# Study guide: what a helical minibinder needs on a cyclic nucleotide-binding domain

The target is a cyclic nucleotide-binding domain-containing protein from the rotifer Rotaria sp. Silwood1. Domains of this family typically sense small signaling molecules such as cAMP.

The binder is a 64-residue protein that lays two helices on the target. The site mixes greasy and charged surface. On the target, F30 to F36 form one edge, the strand residues N82, Y84 and P93 to V96 form another, and G100 to F103 lie between. A long helix, from L145 to Q159, supplies Y152, F155 and I156. Acidic residues E33, D101, E119 and E121 are scattered around the rim.

Nothing here was measured at a bench: the structures are computed, and each effect is called from how a structure prediction model scores the interface.

Target sequence: MSLTGDDASIDPIEAEILSVRAMWEKLDTFLQEIPFFKQLGLEKIKRISERGEMKECLVGEILVRQNEIANLFYIILQGQANCYTESDGSLVPMAVLRCGDFFGGKSLFNNLPSVATVEAEDGLICFTMTDRAFQEELTPVIKQLQEAANQYRMFIEQQI

Starting binder sequence: MRRRSDRFSPEQARRFEEITERLREIAARRFRQLYGEDSPGQTAKARSFAFSIALEALLYLLAN

Predicted starting complex, target first:
Amino acid sequence: MSLTGDDASIDPIEAEILSVRAMWEKLDTFLQEIPFFKQLGLEKIKRISERGEMKECLVGEILVRQNEIANLFYIILQGQANCYTESDGSLVPMAVLRCGDFFGGKSLFNNLPSVATVEAEDGLICFTMTDRAFQEELTPVIKQLQEAANQYRMFIEQQI
Amino acid sequence: MRRRSDRFSPEQARRFEEITERLREIAARRFRQLYGEDSPGQTAKARSFAFSIALEALLYLLAN
């Protein structure tokens, strides 16, 4: 049985669905370019993308809040976010997060509350996983990531 | 249409970028020490990931 489409116009909902599908198809390629995910192999990368979600963030949306547990792991696919701390009413800028950067995921930091807030700029799109899914799928590399973080901490301490 | 956050002054925005650039330089230098040099094109996402790890390490230091 052949399917015939006799309506050439694409309604707004169908166009949105096609756009979302295109973004998902590119996610596997995006993840393969990150060495820590690339070493896991394509089958694992596909499982990781299936366990996560894409999130289109609102401008000004708080994704991670200072002094709260970060229960989602995020990778930025498009757009920017601002990372800052607040102490005694003073806002202290820490970083602009861009495409390819990650944040959140309490398992990387021994389940400690976040020390900074991450706030979305306009047009931010992230890939997200629950921290549990992140831990389950990335167990083989979590130790490597934690050791790398320890090495960076030691290096940064020498620069201060 | 202004859908951008207006919460930050021009000086704060410049500060965000300055701190970010310095941390990215530090992260790239440390990444090369730990994992050796790869072609720049092959490591673009690796440098972003290394930056994210370095940022989390910095935040940990500031909390302790």
């Amino acid at each position: 049985m052949s399917l015939t489409g006799d309506d050439a116009s694409i309604d707004p909902i169908e166009a949105e669905i096609l756009s979302v599908r295109a973004m998902w198809e590119k996610l596997d390629t995006f993840l393969q370019e990150i060495p820590f995910f690339k070493q896991l192999g394509l089958e694992k990368i596909k499982r990781i993308s299936e366990r996560g979600e894409m999130k289109e963030c609102l401008v000004g949306e708080i994704l991670v809040r200072q002094n709260e547990i970060a229960n989602l792991f995020y990778i930025i696919l498009q757009g920017q976010a601002n990372c800052y701390t607040e102490s005694d009413g003073s806002l202290v800028p820490m970083a602009v997060l861009r495409c390819g950067d990650f944040f959140g995921g309490k398992s990387l930091f021994n389940n400690l509350p976040s020390v900074a807030t991450v706030e979305a700029e306009d047009g931010l799109i992230c890939f997200t996983m629950t921290d549990r899914a992140f831990q389950e799928e990335l167990t083989p590399v979590i130790k490597q990531l934690q050791e790398a973080a320890n090495q960076y901490r030691m290096f940064i301490e020498q620069q201060i | 249409m202004r859908r951008r956050s207006d919460r930050f002054s021009p000086e704060q925005a410049r500060r965000f970028e300055e701190i970010t650039e310095r941390l990215r330089e530090i992260a790239a230098r440390r990444f090369r020490q730990l994992y050796g040099e790869d072609s720049p094109g092959q490591t673009a996402k690796a440098r972003s990931f290394a930056f994210s790890i370095a940022l989390e390490a910095l935040l940990y230091l500031l909390a302790n």

Each candidate below changes one or two binder residues in the incumbent, the best design so far. Try to guess each result before reading on.

## A27G

Is A27G an upgrade over the incumbent for predicted binding? Binder residue A27 sits on helix 1, where its backbone hydrogen-bonds to the target's Y152.

No, it's a predicted downgrade, and the incumbent stays. G27 only grazes Y152, and the backbone hydrogen bond is gone. Contacts also disappear elsewhere, including A46 with the target's P35. Glycine has no side chain, so a small loss of packing is a plausible reason.

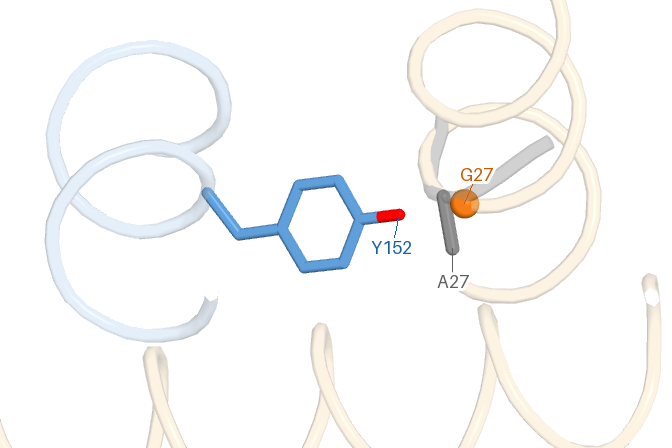
A27G, with the old side chain in gray, the new residue in orange and the target's Y152 in blue. These views use one predicted model apiece and draw its polar contacts as dashes; the discussion ignores those that don't recur across predictions.

## A50T/E56D

Does A50T/E56D weaken or strengthen predicted binding to the target? Both residues are on helix 2 of the binder. A50 lies near the target's Y152 with hardly any contact, while E56 packs against the target's F109.

It weakens it, by prediction, so neither edit is kept. The model gives no placement for the new side chains that is firm enough to read contacts from. Aspartate is shorter than glutamate and may reach F109 less well, but the pair was tried together, so the cost can't be assigned to either edit.

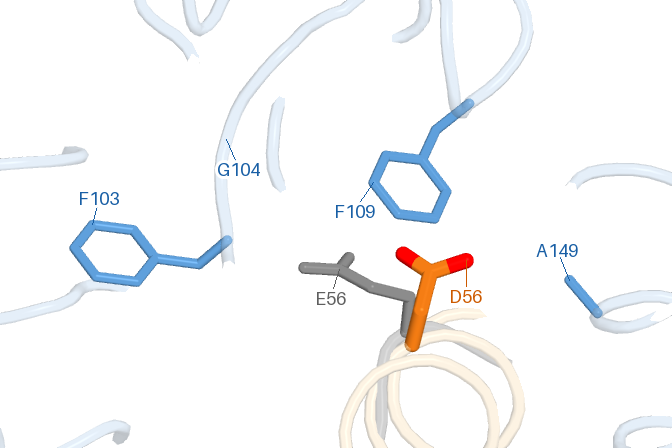
E56D, shown with target residues F103, G104, F109 and A149.

## A27L/F49M

How does A27L/F49M look for binding? A27 again offers its backbone hydrogen bond to the target's Y152. F49, on helix 2, is buried among the target's I34, F36, F37, F102 and L145.

Poor: predicted binding deteriorates by a large margin, and the incumbent is unchanged. The new contacts can't be read reliably. One likely factor is that methionine lacks the aromatic ring F49 brings to a pocket rich in phenylalanine. Leucine is also much bulkier than alanine, and this candidate can't separate the two effects.

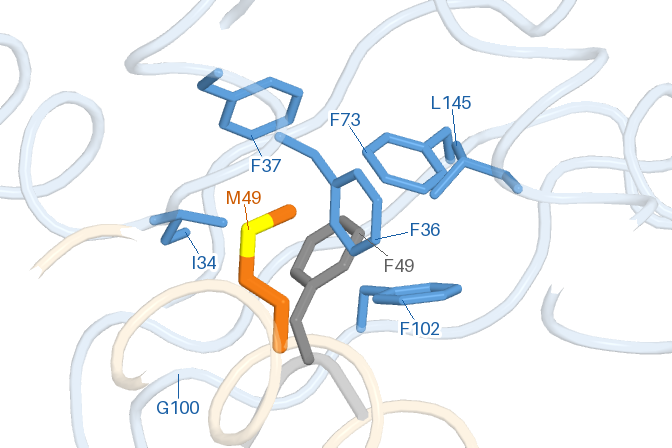
F49M, laid onto the earlier design's pose, with target residues I34, F36, F37, F73, G100, F102 and L145.

## F31I/A54N

True or false: F31I/A54N would cost the binder some of its predicted binding to the target? F31 is on helix 1 and its backbone hydrogen-bonds to the target's Y152. A54 is on helix 2 and packs against the same tyrosine.

True, and the predicted loss is large. The incumbent stays. No trustworthy pose shows where I31 and N54 end up. Asparagine puts a polar group where a small apolar one had packed, which may hurt, though F31I could share the blame.

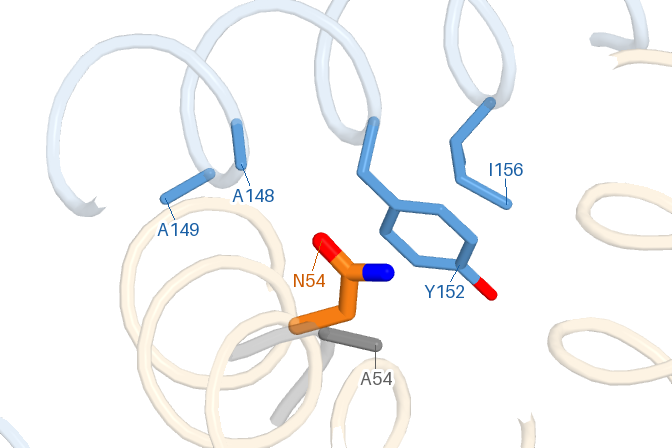
A54N, shown with target residues A148, A149, Y152 and I156.

## I19R/G41K

Is I19R/G41K an upgrade over the incumbent for predicted binding? I19, on helix 1, packs on the target's P93 and M94. G41, in the loop between the helices, has no steady contact with the target.

Yes, it's a predicted upgrade, and both edits join the incumbent. R19's side chain now hydrogen-bonds to the backbone of the target's P93 while still packing on M94. K41 packs on the target's P35, and the binder's Q12 picks up P93. A long side chain that is both polar and partly greasy plausibly suits this strand edge, but the gain belongs to the pair.

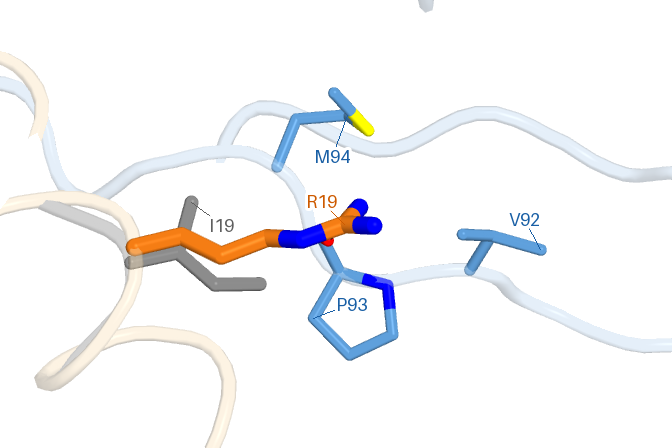
I19R, shown with target residues V92, P93 and M94.

## F8Q/F31Y

Does F8Q/F31Y weaken or strengthen predicted binding to the target? F8 lies in the loop before helix 1 and packs on the target's N82, Y84 and L91. F31, on helix 1, now makes only slight contact with the target's P35 and Y152.

It weakens it, and the model expects the drop to be large. The incumbent keeps both phenylalanines. The predicted pose is too uncertain to list new contacts. Glutamine is polar and has no ring, so it is probably a poor substitute beside Y84 and L91. F31Y adds only a hydroxyl, but its share is unknown.

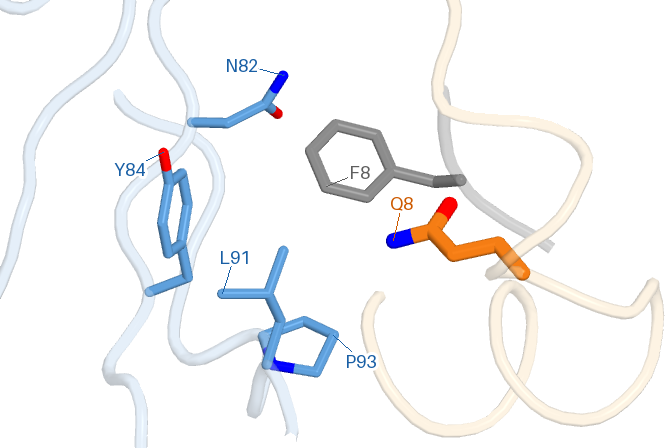
F8Q, shown with target residues N82, Y84, L91 and P93.

## A27G/I53M

How does A27G/I53M look for binding? A27G returns, this time with a partner and on a different incumbent. A27's backbone still hydrogen-bonds to the target's Y152. I53, on helix 2, packs on the target's F102, L145, A148, A149 and Y152.

Promising: predicted binding improves, and both edits are carried forward. G27 again just grazes Y152. M53 keeps F102, A148, A149 and Y152 but lets go of L145. Nearby, F49 gains the target's P35, F51 gains A95 and L55 gains L97, while K41 loses P35. These contacts don't clearly explain the gain. Since A27G alone was predicted to hurt the starting design, I53M is a reasonable suspect, but the changed background could matter too.

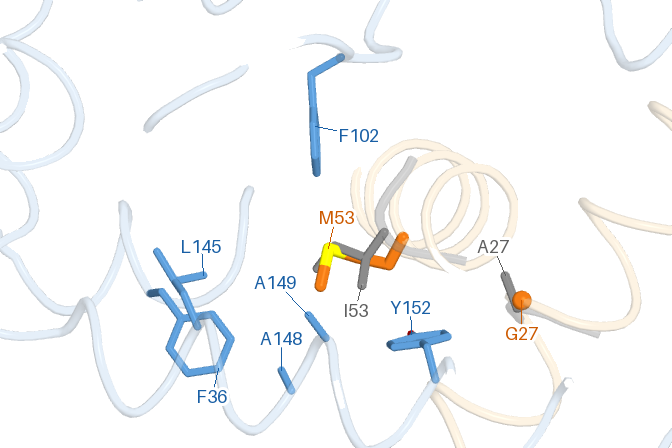
I53M and A27G, shown with target residues F36, F102, L145, A148, A149 and Y152.

## R4E/R30W

True or false: R4E/R30W would cost the binder some of its predicted binding to the target? R4, near the start of the chain, forms a salt bridge with the target's E121. R30, on helix 1, hydrogen-bonds to the target's Q151 and packs on Y152 and F155.

True, with a large predicted loss, so the incumbent stands. E4 has no steady contact with the target. W30 still packs on Y152 and F155 but no longer hydrogen-bonds to Q151. A negative charge at position 4 would be repelled by the target's acidic E121, which is a likely part of the cost. The two edits remain unseparated.

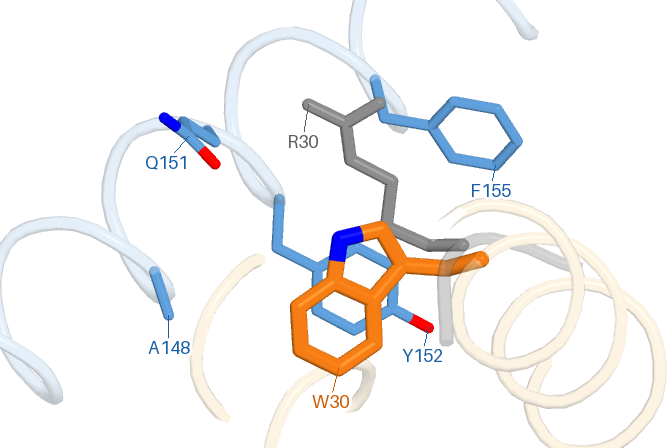
R30W, shown with target residues A148, Q151, Y152 and F155.

## R19I/G27A

Is R19I/G27A an upgrade over the incumbent for predicted binding? This candidate restores two starting residues. R19's side chain hydrogen-bonds to the backbone of the target's P93 and packs on M94. G27 brushes Y152.

No, it's a predicted downgrade, and a large one. R19 and G27 both stay. I19 keeps M94 but not the hydrogen bond, and A27 touches Y152 no more firmly than glycine did. S48 also loses its hydrogen bond to the target's D101. Isoleucine can't hydrogen-bond through its side chain, so the lost bond to P93 is a plausible reason, though G27A may contribute.

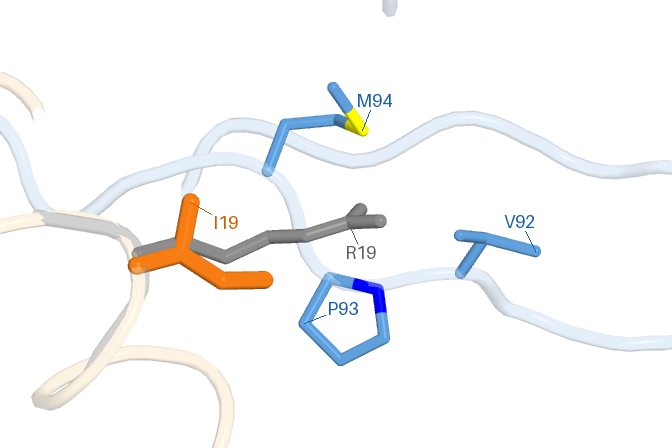
R19I, shown with target residues V92, P93 and M94.

## T20V/Y35H

Does T20V/Y35H weaken or strengthen predicted binding to the target? T20, on helix 1, uses its side chain to hydrogen-bond to the backbone of the target's V96. Y35, near the end of that helix, packs on the target's F36.

It weakens it, again by a large predicted margin, and the incumbent is kept. No dependable contacts can be read for V20 or H35. Valine is close to threonine in size but has no hydroxyl, so losing the bond to V96 is a fair inference. Y35H may also matter.

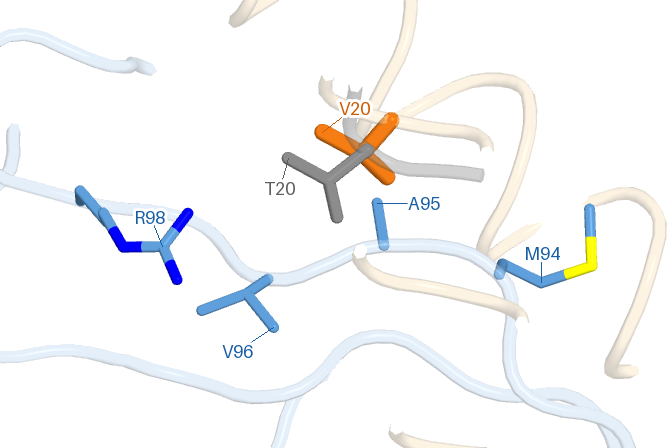
T20V, laid onto the earlier design's pose, with target residues M94, A95, V96 and R98.

## R29M/S48T

How does R29M/S48T look for binding? R29, on helix 1, packs on the target's F155. S48, on helix 2, packs on the target's G100 and hydrogen-bonds to D101.

Poor: predicted binding deteriorates, and the incumbent holds. M29 still packs on F155. T48 packs on G100 and D101 but no longer hydrogen-bonds to D101. Threonine is bulkier than serine, which may disturb that bond, although R29M also removes a positive charge and can't be ruled out.

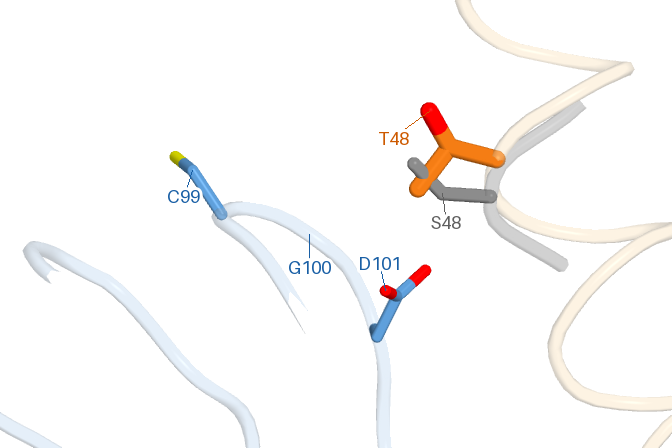
S48T, shown with target residues C99, G100 and D101.

## Y60S

True or false: Y60S would cost the binder some of its predicted binding to the target? Y60, late in helix 2, packs on the target's F109, L112 and R153 and hydrogen-bonds to N110.

False; predicted binding is retained at about the same level. With no gain to bank, the incumbent keeps Y60. S60 gives up the packing and hydrogen-bonds to R153 instead. The small polar side chain seems to be enough here, which suggests that the tyrosine's many contacts add little.

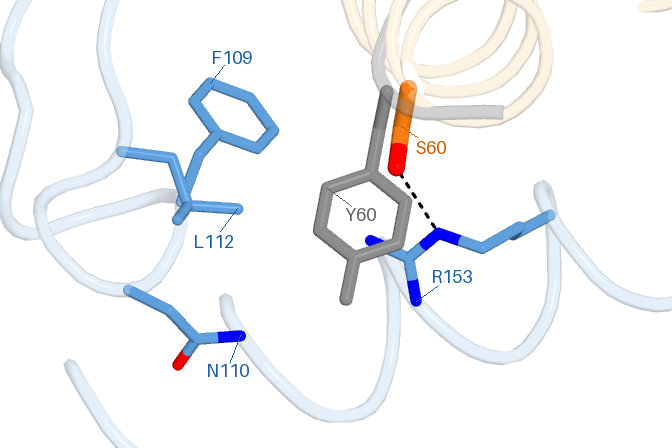
Y60S, shown with target residues F109, N110, L112 and R153.

## F49V/L62V

Is F49V/L62V an upgrade over the incumbent for predicted binding? F49 packs on the target's I34, P35, F36, F102 and L145. L62, near the end of helix 2, makes faint contact with the target's M94.

No, it's a predicted downgrade, and a large one. The incumbent stays. V49 reaches only F36 and F102, while V62 makes light contact with T85 and M94. Valine is smaller than phenylalanine and has no ring, so it probably fills the pocket around position 49 poorly. L62V is still tied to the result.

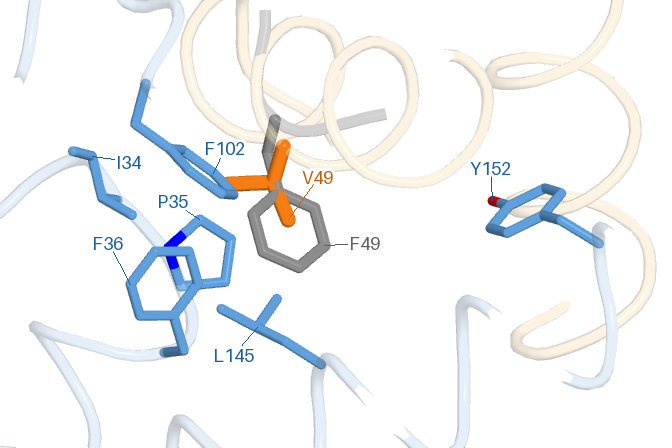
F49V, shown with target residues I34, P35, F36, F102, L145 and Y152.

## M53I/E56Y

Does M53I/E56Y weaken or strengthen predicted binding to the target? M53 packs on the target's F102, A148, A149 and Y152. E56 packs on F109.

It weakens it, by prediction, so M53 and E56 remain. Yet the new residues gain contacts. I53 adds the target's F36 and L145 while losing F102, and Y56 reaches L108, F109, Q146 and A149, with a hydrogen bond to the backbone of L108. The local contacts don't explain the drop, nor do they show which edit causes it.

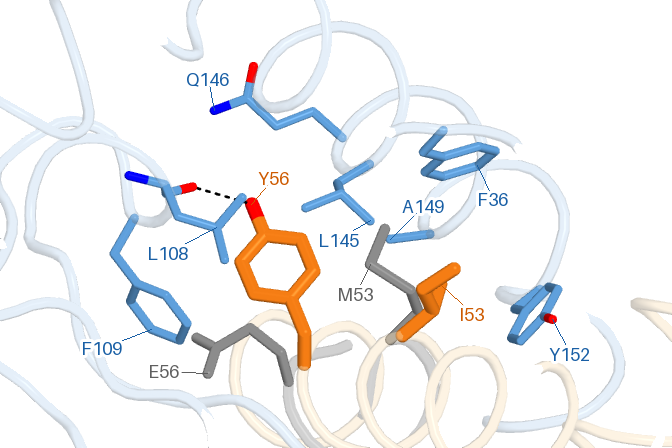
M53I and E56Y, shown with target residues F36, L108, F109, L145, Q146, A149 and Y152.

## M53Y

How does M53Y look for binding? The edit acts alone on M53, which still packs on the target's F102, A148, A149 and Y152.

Poor: predicted binding deteriorates, and methionine stays. Y53 keeps all four contacts and adds a hydrogen bond to the backbone of the target's L145. Elsewhere, R4 loses its salt bridge with E121 and R30 its hydrogen bond to Q151. Tyrosine is bulkier and more rigid than methionine, so a poorer fit is possible, but the contacts at position 53 don't show one.

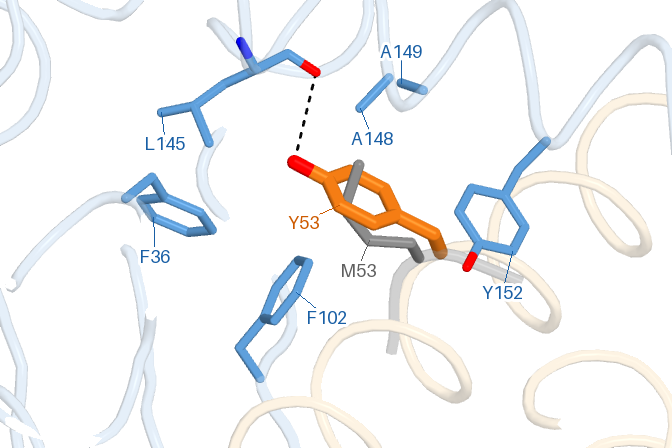
M53Y, shown with target residues F36, F102, L145, A148, A149 and Y152.

## K45G

True or false: K45G would cost the binder some of its predicted binding to the target? K45, at the start of helix 2, packs on the target's F30 and E33.

False; it gains predicted binding, and G45 enters the incumbent. The backbone of G45 now hydrogen-bonds to the target's E33, and T43 packs on E33 as well. L55 loses L97. It is surprising that removing a positive charge beside an acidic residue helps. Perhaps the absence of a side chain lets the binder's backbone approach E33.

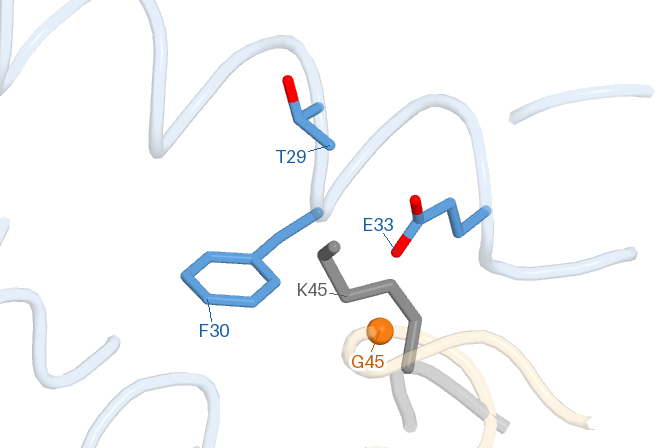
K45G, shown with target residues T29, F30 and E33.

## F49V

Is F49V an upgrade over the incumbent for predicted binding? The edit now stands alone. F49 packs on the target's I34, F36, F102 and L145.

No, it's a predicted downgrade, and a large one, so F49 stays. V49 holds I34 and F102 but loses F36 and L145. With no second edit to share the blame, the loss points to position 49 itself. The likely reason is that valine is too small and lacks the ring.

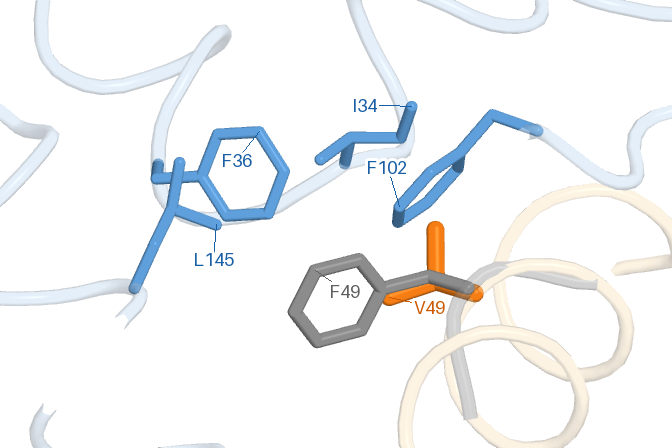
F49V, shown with target residues I34, F36, F102 and L145.

## A44P/L62V

Does A44P/L62V weaken or strengthen predicted binding to the target? A44, at the start of helix 2, lightly touches the target's F30 and E33. L62 packs on M94.

Neither; it's steady by prediction, and the incumbent is left as it was. P44 touches the same two residues just as lightly, and V62 has a looser hold on M94. Proline is often tolerated at the start of a helix, and leucine to valine is a modest trim, so a small net effect is reasonable.

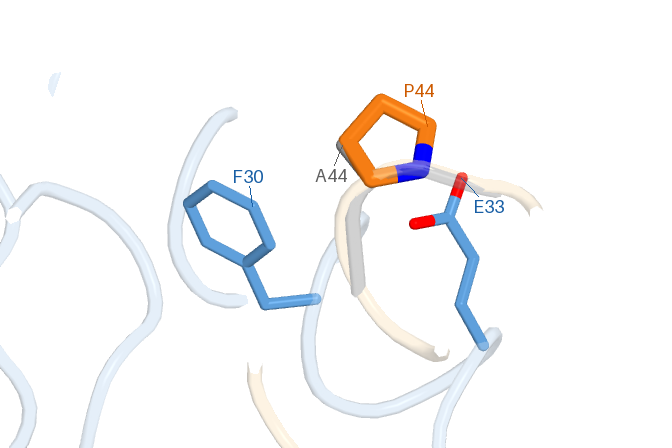
A44P, shown with target residues F30 and E33.

## T20S/R30A

How does T20S/R30A look for binding? T20's side chain hydrogen-bonds to the backbone of the target's V96. R30 hydrogen-bonds to Q151 and packs on Y152 and F155.

Unremarkable, with predicted binding about unchanged, so the incumbent keeps T20 and R30. S20 retains the bond to V96 and packs on A95 and V96. A30 still packs on Y152 and F155 without the bond to Q151. Serine shares threonine's hydroxyl, which probably explains why this swap is tolerated.

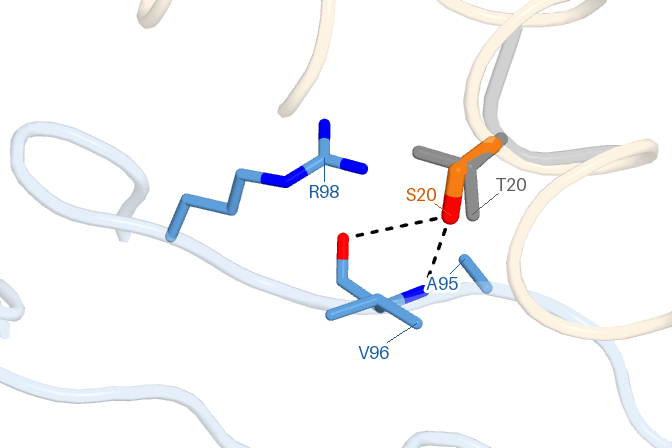
T20S, shown with target residues A95, V96 and R98.

## The best design

The overall best is the incumbent after K45G. It differs from the start by I19R, A27G, G41K, K45G and I53M, and its predicted binding is far better than the starting design's.

Best binder sequence: MRRRSDRFSPEQARRFEERTERLREIGARRFRQLYGEDSPKQTAGARSFAFSMALEALLYLLAN

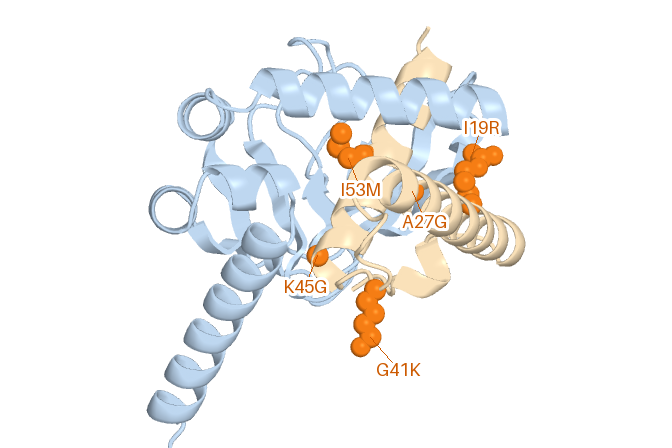
The whole final complex, with the target in pale blue, the binder in pale orange and the side chains that differ from the start as orange spheres.

## What this target wants from a binder

The predictions most clearly favor a large aromatic side chain at binder position 49, set among the target's I34, F36, F102 and L145. Valine fails there even alone, and methionine does no better in a pair. Position 8 also seems to want an aromatic, against N82, Y84 and L91, though its only test came with F31Y.

Position 53 favors flexible, apolar methionine. Tyrosine alone is predicted to be worse, and isoleucine is worse alongside E56Y. More contacts at this spot don't guarantee a better result.

Along the target's strand edge, the predictions favor side chains that can hydrogen-bond to its backbone: arginine at 19, facing P93, and a hydroxyl at 20, facing V96. Serine can stand in for threonine, whereas valine appears costly. All of these tests were paired, so some doubt remains.

At position 45, glycine is favored over lysine beside E33, in a test of that edit alone. Near the acidic E119 and E121, the positive charge of R4 looks worth keeping. R4E was tested only with R30W, but R30A's easy passage in another pair suggests that losing R30's hydrogen bond was not the main cost. At position 48, serine looks safer than threonine beside D101, again from a paired test.

Position 27 is unsettled: glycine is predicted to hurt alone in the starting design, yet it belongs to a pair that helps later. Position 60 tolerates serine, and 44 and 62 tolerate modest changes.

What to avoid, then, is shrinking the aromatic at 49, placing negative charge near the acidic rim, or giving up the polar groups that meet the strand's backbone.